# Redesigning a minibinder against Janthinobacterium immunity protein 50

The target was immunity protein 50 of a polymorphic toxin system from Janthinobacterium.

Target sequence: MHVFSIGDTNFEVDVAKSRISLAARADGMREINIRIEADDDVFMRLTEDDDAPWSWALYPPSFILQGLLVAGADAAPVHMLAVDASCTEGECSLYMMDYHDVAELRLVELSSQRLALAGKVDFFGSSLPFAIDMPRMV

Starting binder: MSFIFDKRFHNDPKKRKLRHKVLEELAAEAKKLIKEVKDEEELDKEIIEEVFKLLEKYNLPSDDFFFMYEILRSFVKFFRRQ

Backbone model:
Amino acid sequence: MHVFSIGDTNFEVDVAKSRISLAARADGMREINIRIEADDDVFMRLTEDDDAPWSWALYPPSFILQGLLVAGADAAPVHMLAVDASCTEGECSLYMMDYHDVAELRLVELSSQRLALAGKVDFFGSSLPFAIDMPRMV
Amino acid sequence: MSFIFDKRFHNDPKKRKLRHKVLEELAAEAKKLIKEVKDEEELDKEIIEEVFKLLEKYNLPSDDFFFMYEILRSFVKFFRRQ
Repeated sequence: MHVFSIGDTNFEVDVAKSRISLAARADGMREINIRIEADDDVFMRLTEDDDAPWSWALYPPSFILQGLLVAGADAAPVHMLAVDASCTEGECSLYMMDYHDVAELRLVELSSQRLALAGKVDFFGSSLPFAIDMPRMV
Repeated sequence: MSFIFDKRFHNDPKKRKLRHKVLEELAAEAKKLIKEVKDEEELDKEIIEEVFKLLEKYNLPSDDFFFMYEILRSFVKFFRRQ
């Protein structure tokens, strides 16, 4: 099972549509760019019932992390990184009909085998737990 | 035609900005309605009235009515559970 959870709901990951890159930069940093897409079929099942908590959503969520800079010159795994505005040059957002800020983000693991991250999302004033745990396809 | 809730236009800058404003208003109204309205028939009438107000306020086509109605109704249910 691939995890894309918001609150107590797992939308699951569409691994084939998701992209993860970790690239060396000339300044000695590595740049991480992540776009994770939720599974369309799981979303349809989770939102089929008008009384389901996410029935207001018209399409599955996605997560975008652009320009996360980490030290290191090789393909070594990245662990336990606290992610904030000082660490990223681009967007760090959960998209669910609108862009939502992600806070307390930790990159639990980014390796050749796995992406795991955890944090919280501000959803119109409600702070919900947020997590992704998936195999890395590229 | 606005189609601000259409997935094909989720990255359109003008539609994204307008969608953000409308969603914020719908969420705020949902939270207000939970506190102020207890009768389900009255709740549905208030939802319909607010959607029409927002369509007018933002000069949105009537085609957006269905989506805004369903979103506001669903927000009420969502925030009640929180």

All structures and binding effects described here, however plausible, were computed rather than measured.

## E24I, F67D and F75N

In the starting binder, the first baseline, E24 grazed target F124, F67 rested on target L58, and F75 lay against target W56 and F124. The prediction for replacing all three: a worse binder. No reliable pose emerged, plausibly because polar side chains now faced greasy ones.

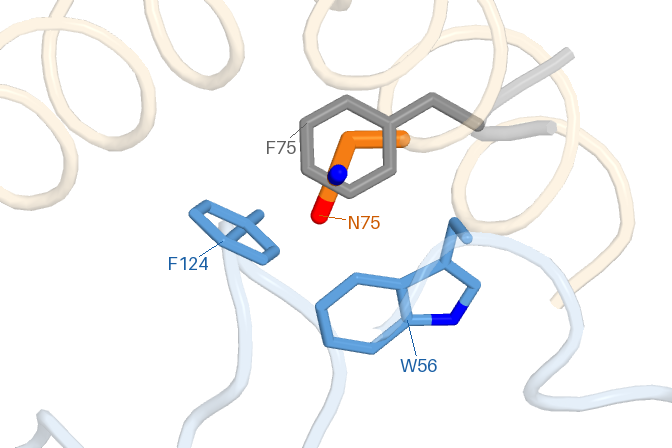
F75N beside target W56 and F124, with the old side chain gray, the new one orange and target residues blue. Throughout, dashed lines are the polar contacts of just the one model drawn; some don't hold up in repeat predictions, and the text doesn't count them.

## F5Q, R16A, L23A and K77M

Binder F5 and L23 touched target M97, with L23 also reaching F124. Binder R16 leaned on target Y99, and K77 formed a salt bridge with target D51. This variant's predicted binding was weaker than the baseline's. Its placement was uncertain, and no single replacement could be blamed.

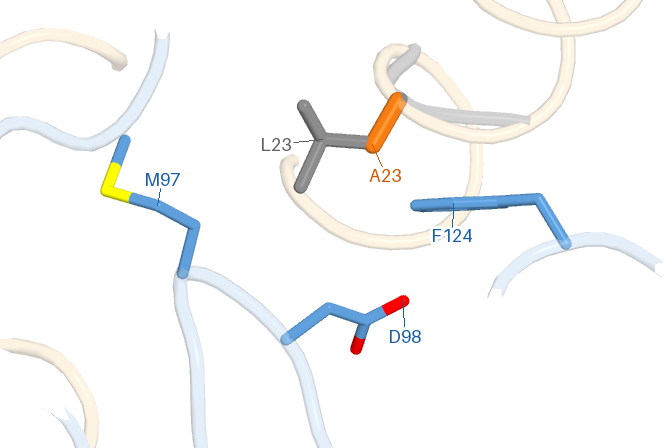
L23A overlaid on the baseline pose, near target M97, D98 and F124.

## E24D and F78A

Binder E24 skimmed target F124, while F78 nestled against target P53, W54 and F123. With both shortened, the binder was expected to bind worse. The pose was unresolved, but losing the large ring seemed the likelier cause.

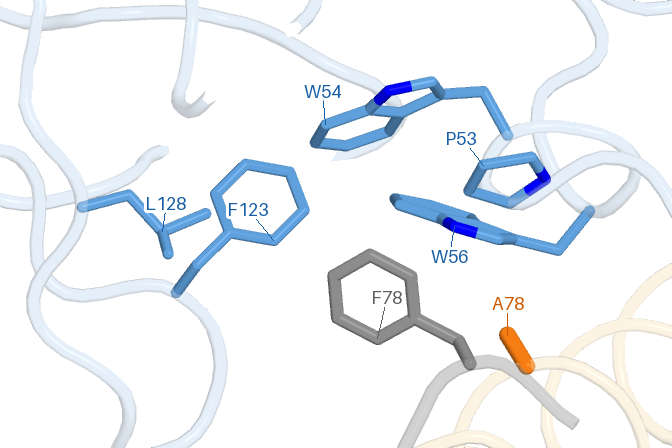
F78A beside target P53, W54 and F123.

## L23D, A27R and F75L

Binder L23 and A27 in helix 1 and F75 in helix 3 surrounded target F124. The variant showed a computed loss in affinity. It had no dependable pose, perhaps because burying charges beside an aromatic patch is costly.

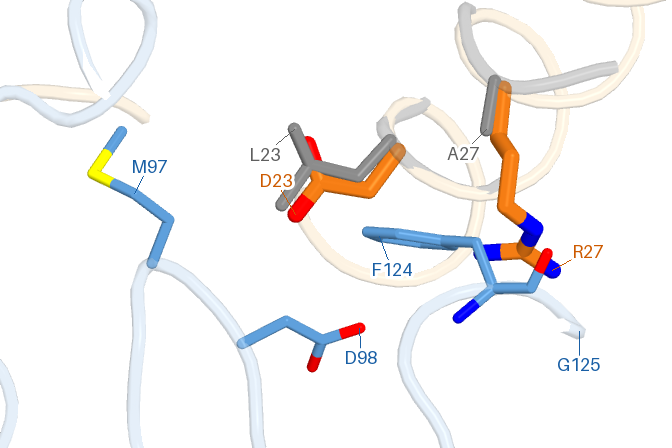
L23D and A27R overlaid on the baseline pose, near target M97, D98 and F124.

## K7A, K77A, F78Y and F79Y

Binder K7 met target Y59, K77 paired with target D51, and F78 and F79 together covered target P53, W54, F123 and F124. Modelled engagement of the target waned. The new contacts were unclear, though trimmed lysines or hydroxyls in a nonpolar area could have contributed.

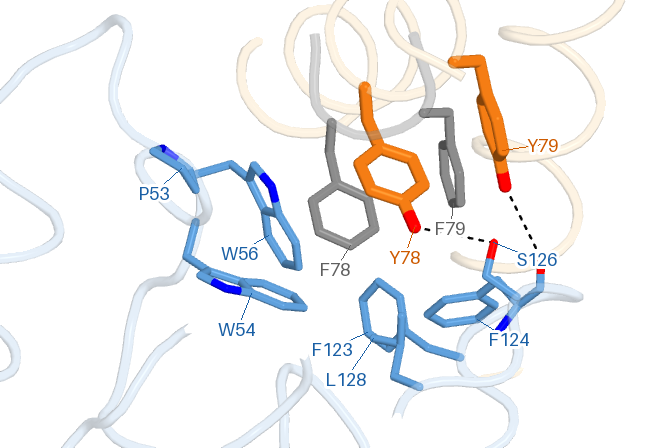
F78Y and F79Y beside target P53, W54, F123 and F124.

## E24D, F75M, F78L and R81H

Binder F75 and F78 sat among the target's aromatic residues, while E24 brushed target F124 and R81 brushed target D51 and P53. The computed verdict: a worse binder. No trustworthy pose formed, hinting that staying hydrophobic at 75 and 78 did not guarantee a fit.

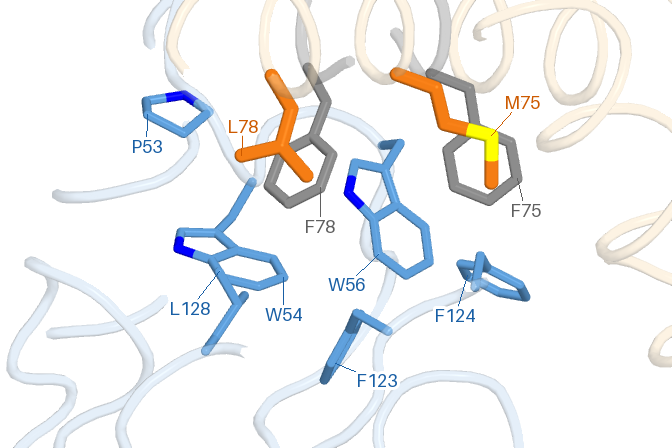
F78L and F75M beside target W54, W56, F123 and F124.

## F5Y, H20F, F78V and F79P

Binder H20 hydrogen-bonded to target D98, and the partners of F5, F78 and F79 included target M97, F123 and F124, respectively. Predicted binding fell below the baseline's, with no clear pose. Phenylalanine cannot make histidine's hydrogen bond, and proline may have disrupted helix 3.

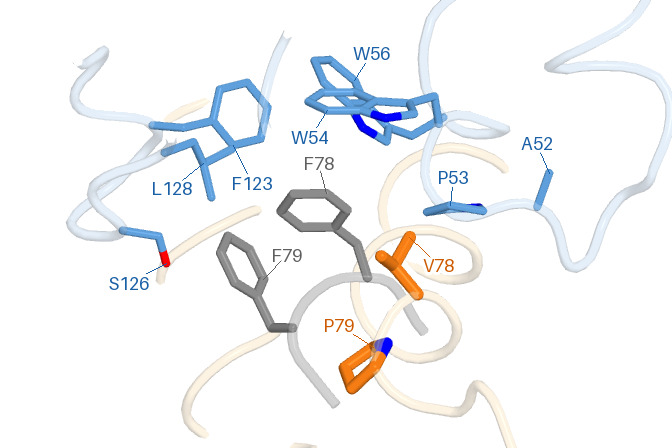
F78V and F79P overlaid on the baseline pose, near target P53, W54 and F123.

## L26M, I71A and S74L

Binder L26 had no lasting contact, I71 lightly touched target W56 and M97, and S74 hydrogen-bonded to target S55 while resting on W56. With these replacements, the binder was predicted to bind better, and it became the baseline.

The pose shifted. Neither M26 nor L74 held a consistent contact, and A71 only grazed target L58 and M97. Elsewhere, binder F5 gained a backbone hydrogen bond to target Y59, and H10 gained packing and a hydrogen bond with target Y99. Binder K77 lost its salt bridge to target D51, and F78 left target P53. The benefit may have come from reseating the whole binder.

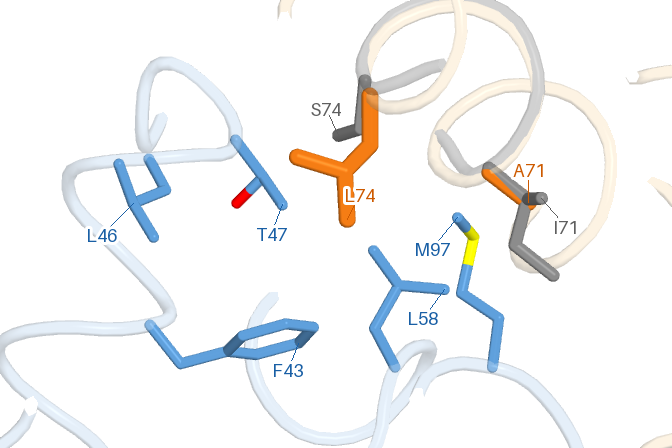
S74L and I71A near target L46, L58 and M97, with the old binder overlaid on the new pose.

## L23A, F67A and F75Y

Binder L23 now contacted target M97, D98 and F124, F67 met target L58, and F75 met target M97, F123 and F124. The variant showed a large predicted loss in affinity. It could not be placed reliably, possibly because the alanines removed too much nonpolar surface.

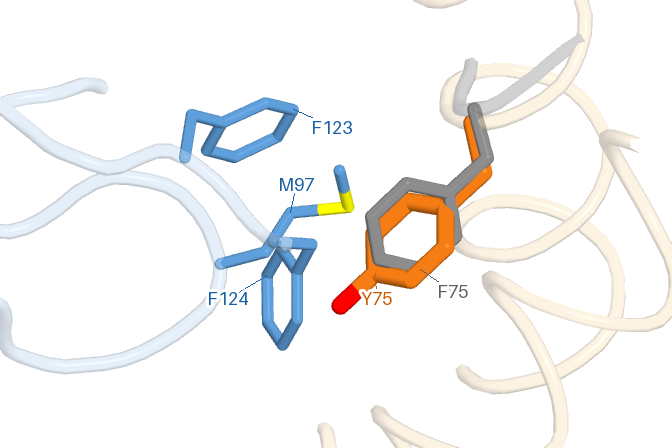
F75Y overlaid on the baseline pose, near target M97, F123 and F124.

## L74Q, F75L and F79Y

Binder L74 had no regular partner, F75 covered target M97, F123 and F124, and F79 skimmed target F124 and S126. Computed engagement waned sharply. Without a credible pose, contacts could not explain why.

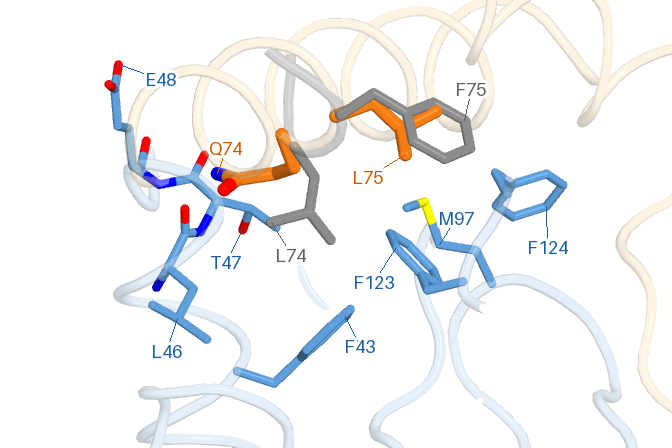
L74Q and F75L overlaid on the baseline pose, near target L46, M97 and F124.

## A27Q, E70F, F75L and K77R

Binder A27 and F75 both pressed against target F124, E70 brushed target L58, and K77 had no stable contact. The prediction: a far worse binder. The pose was undetermined, though glutamine may have crowded a space that suited alanine.

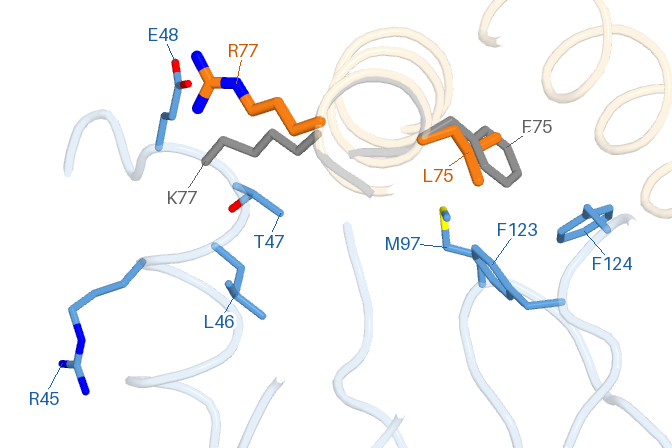
K77R and F75L overlaid on the baseline pose, near target E48, M97 and F124.

## F75L, F78S and Q82L

Binder F75 and F78 shared target F123, and the terminal Q82 grazed target S126. This variant's modelled binding was far weaker than the baseline's. No convincing pose appeared, consistent with a need for the phenylalanine at 78.

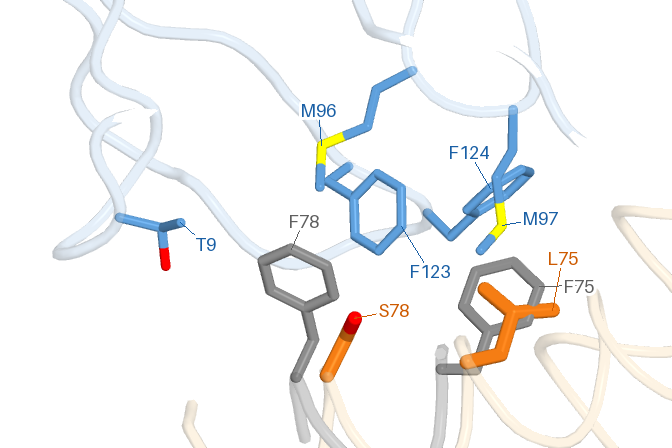
F78S and F75L beside target M97, F123 and F124.

## L23R, A27I and R81Y

Binder L23 and A27 lay against target F124, while R81 made no persistent contact. Once these were replaced, the binder was expected to bind far worse. Its position was uncertain, and added charge and bulk beside target F124 were plausible causes.

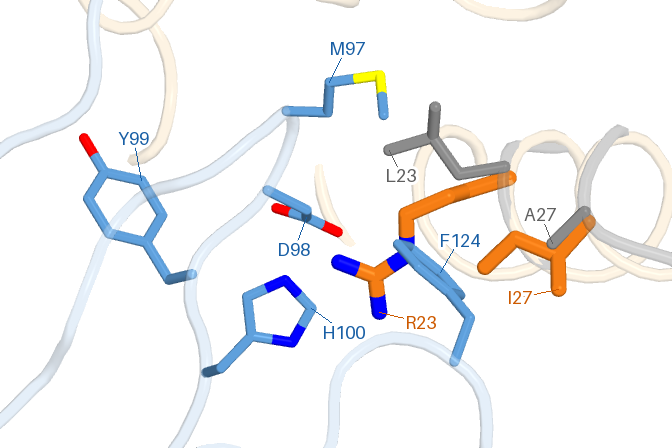
L23R and A27I overlaid on the baseline pose, near target M97, D98 and F124.

## F5I, E70R and F75V

Binder F5 made a backbone hydrogen bond to target Y59, E70 skimmed target L58, and F75 occupied the patch around target M97. The variant showed a steep computed drop in affinity. The complex was poorly defined, and valine may have been too short for that patch.

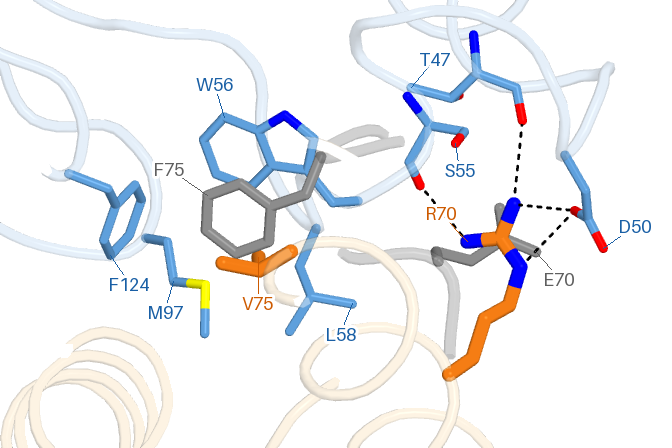
F75V and E70R beside target L58, M97 and F124.

## F67L and F75L

Binder F67 rested on target L58, and F75 on target M97, F123 and F124. With leucine at both positions, predicted engagement waned.

L67 only grazed target L58, L75 only grazed target W56 and F123, and binder H10 lost its hold on target Y99. Shrinking both side chains together probably loosened the packing.

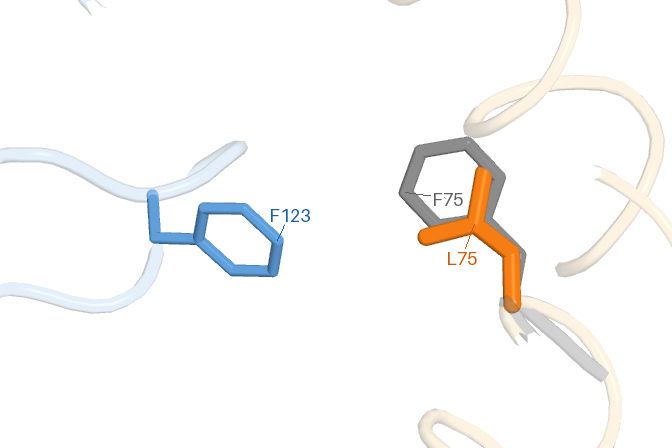
F75L near target F123, with the old binder overlaid on the new pose.

## F67W and F75W

The same binder phenylalanines, facing target L58 and the M97 patch, became tryptophans. The modelled result: a far worse binder. No reliable pose remained, suggesting that at least one larger ring did not fit.

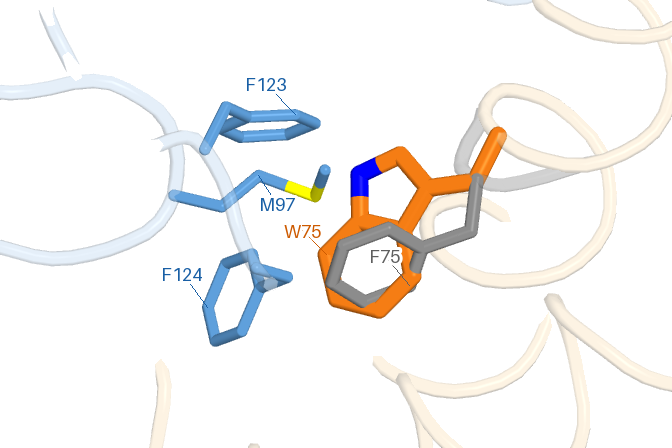
F75W overlaid on the baseline pose, near target M97, F123 and F124.

## A71W and K77Y

Binder A71 lightly touched target L58 and M97, while K77 lacked a steady partner. Predicted binding was much weaker than the baseline's. The pose was unresolved, but tryptophan at 71 may have wedged the surfaces apart.

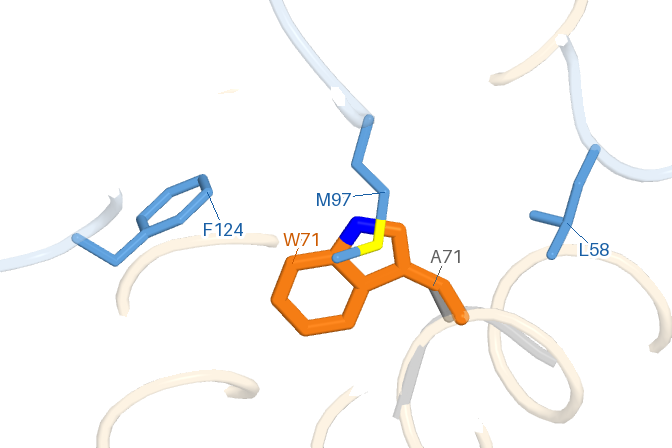
A71W overlaid on the baseline pose, near target L58, M97 and F124.

## F3S, N11D, E70L and F75L

Binder loop residues F3 and N11 had no lasting contacts, E70 brushed target L58, and F75 covered target M97, F123 and F124. With all four replaced, the binder was predicted to bind better, and it became the baseline.

S3 stayed free, D11 hydrogen-bonded to target Y99, L70 settled against target L58, and L75 kept the phenylalanine's partners. Binder R16 gained a salt bridge with target E91, and R19 leaned on target D98, which lost its hydrogen bond to binder H20. Since F75L had also appeared in losing variants, the new loop contacts and a nonpolar neighbor for target L58 seemed likelier sources of the gain.

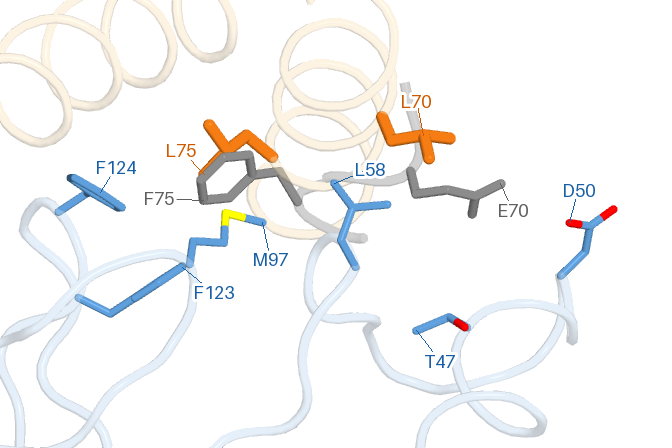
F75L and E70L beside target L58, M97, F123 and F124.

## H10I and I34V

Binder H10 sat in the loop against target Y59 and Y95, while I34 in helix 1 had no regular contact. The variant showed a computed gain in affinity, and both replacements were kept.

I10 lay against target Y95 and Y99, and V34 remained unengaged. Binder H20 regained its hydrogen bond to target D98, while binder R19 and F67 lost packing with target D98 and Y59, respectively. Isoleucine may have suited the tyrosine rings, though an indirect effect of V34 could not be excluded.

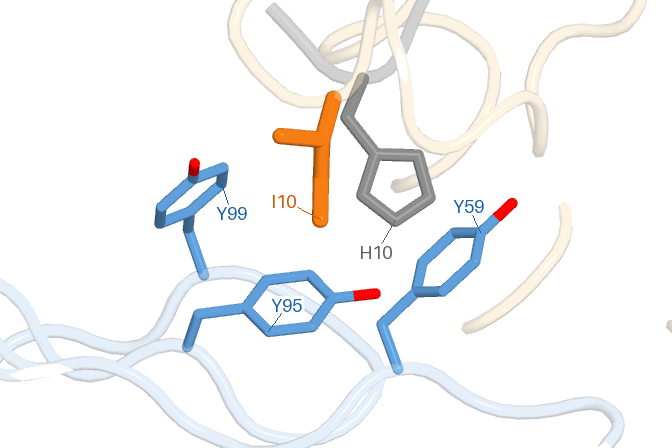
H10I beside target Y59, Y95 and Y99.

## What this target wants from a binder

That variant was the best overall, with predicted binding far better than the start's. It carried F3S, H10I, N11D, L26M, I34V, E70L, I71A, S74L and F75L.

Final sequence: MSSIFDKRFIDDPKKRKLRHKVLEEMAAEAKKLVKEVKDEEELDKEIIEEVFKLLEKYNLPSDDFFFMYLALRLLVKFFRRQ

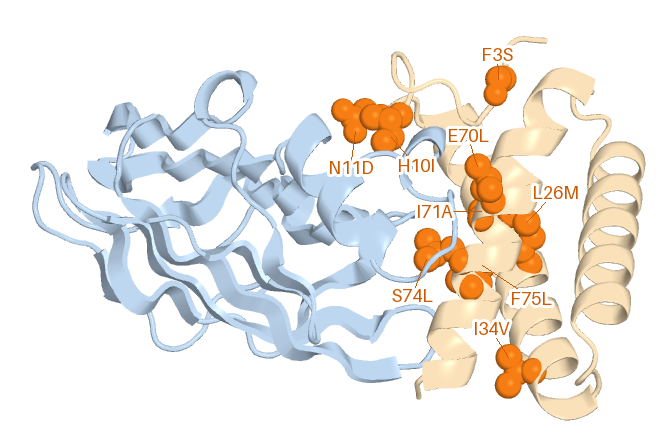
The final complex, with the target pale blue, the binder pale orange and side chains changed from the start as orange spheres.

The predictions favored a fitted nonpolar face over target M97, F123 and F124: leucine at binder position 23, alanine at 27 and 71, phenylalanine at 78, and phenylalanine or, in the right company, leucine at 75. Binder F67, L70 and L74 extended that face across target W54, A57 and L58 in the final model.

Around it, they favored binder I10 against the target's tyrosines and backbone hydrogen bonds from binder F5 and K7 to target Y59. Polar binder residues D11, R16 and H20 paired with target Y99, E91 and D98, respectively, while binder K31 and K77 reached the backbone of target F124 and D50.

They disfavored variants with charge or alanine at binder position 23, larger residues at 27, tryptophan at 67, 71 or 75, polar residues at 75, or any tested replacement of F78. Every variant combined replacements, so these preferences for individual positions remain inferences.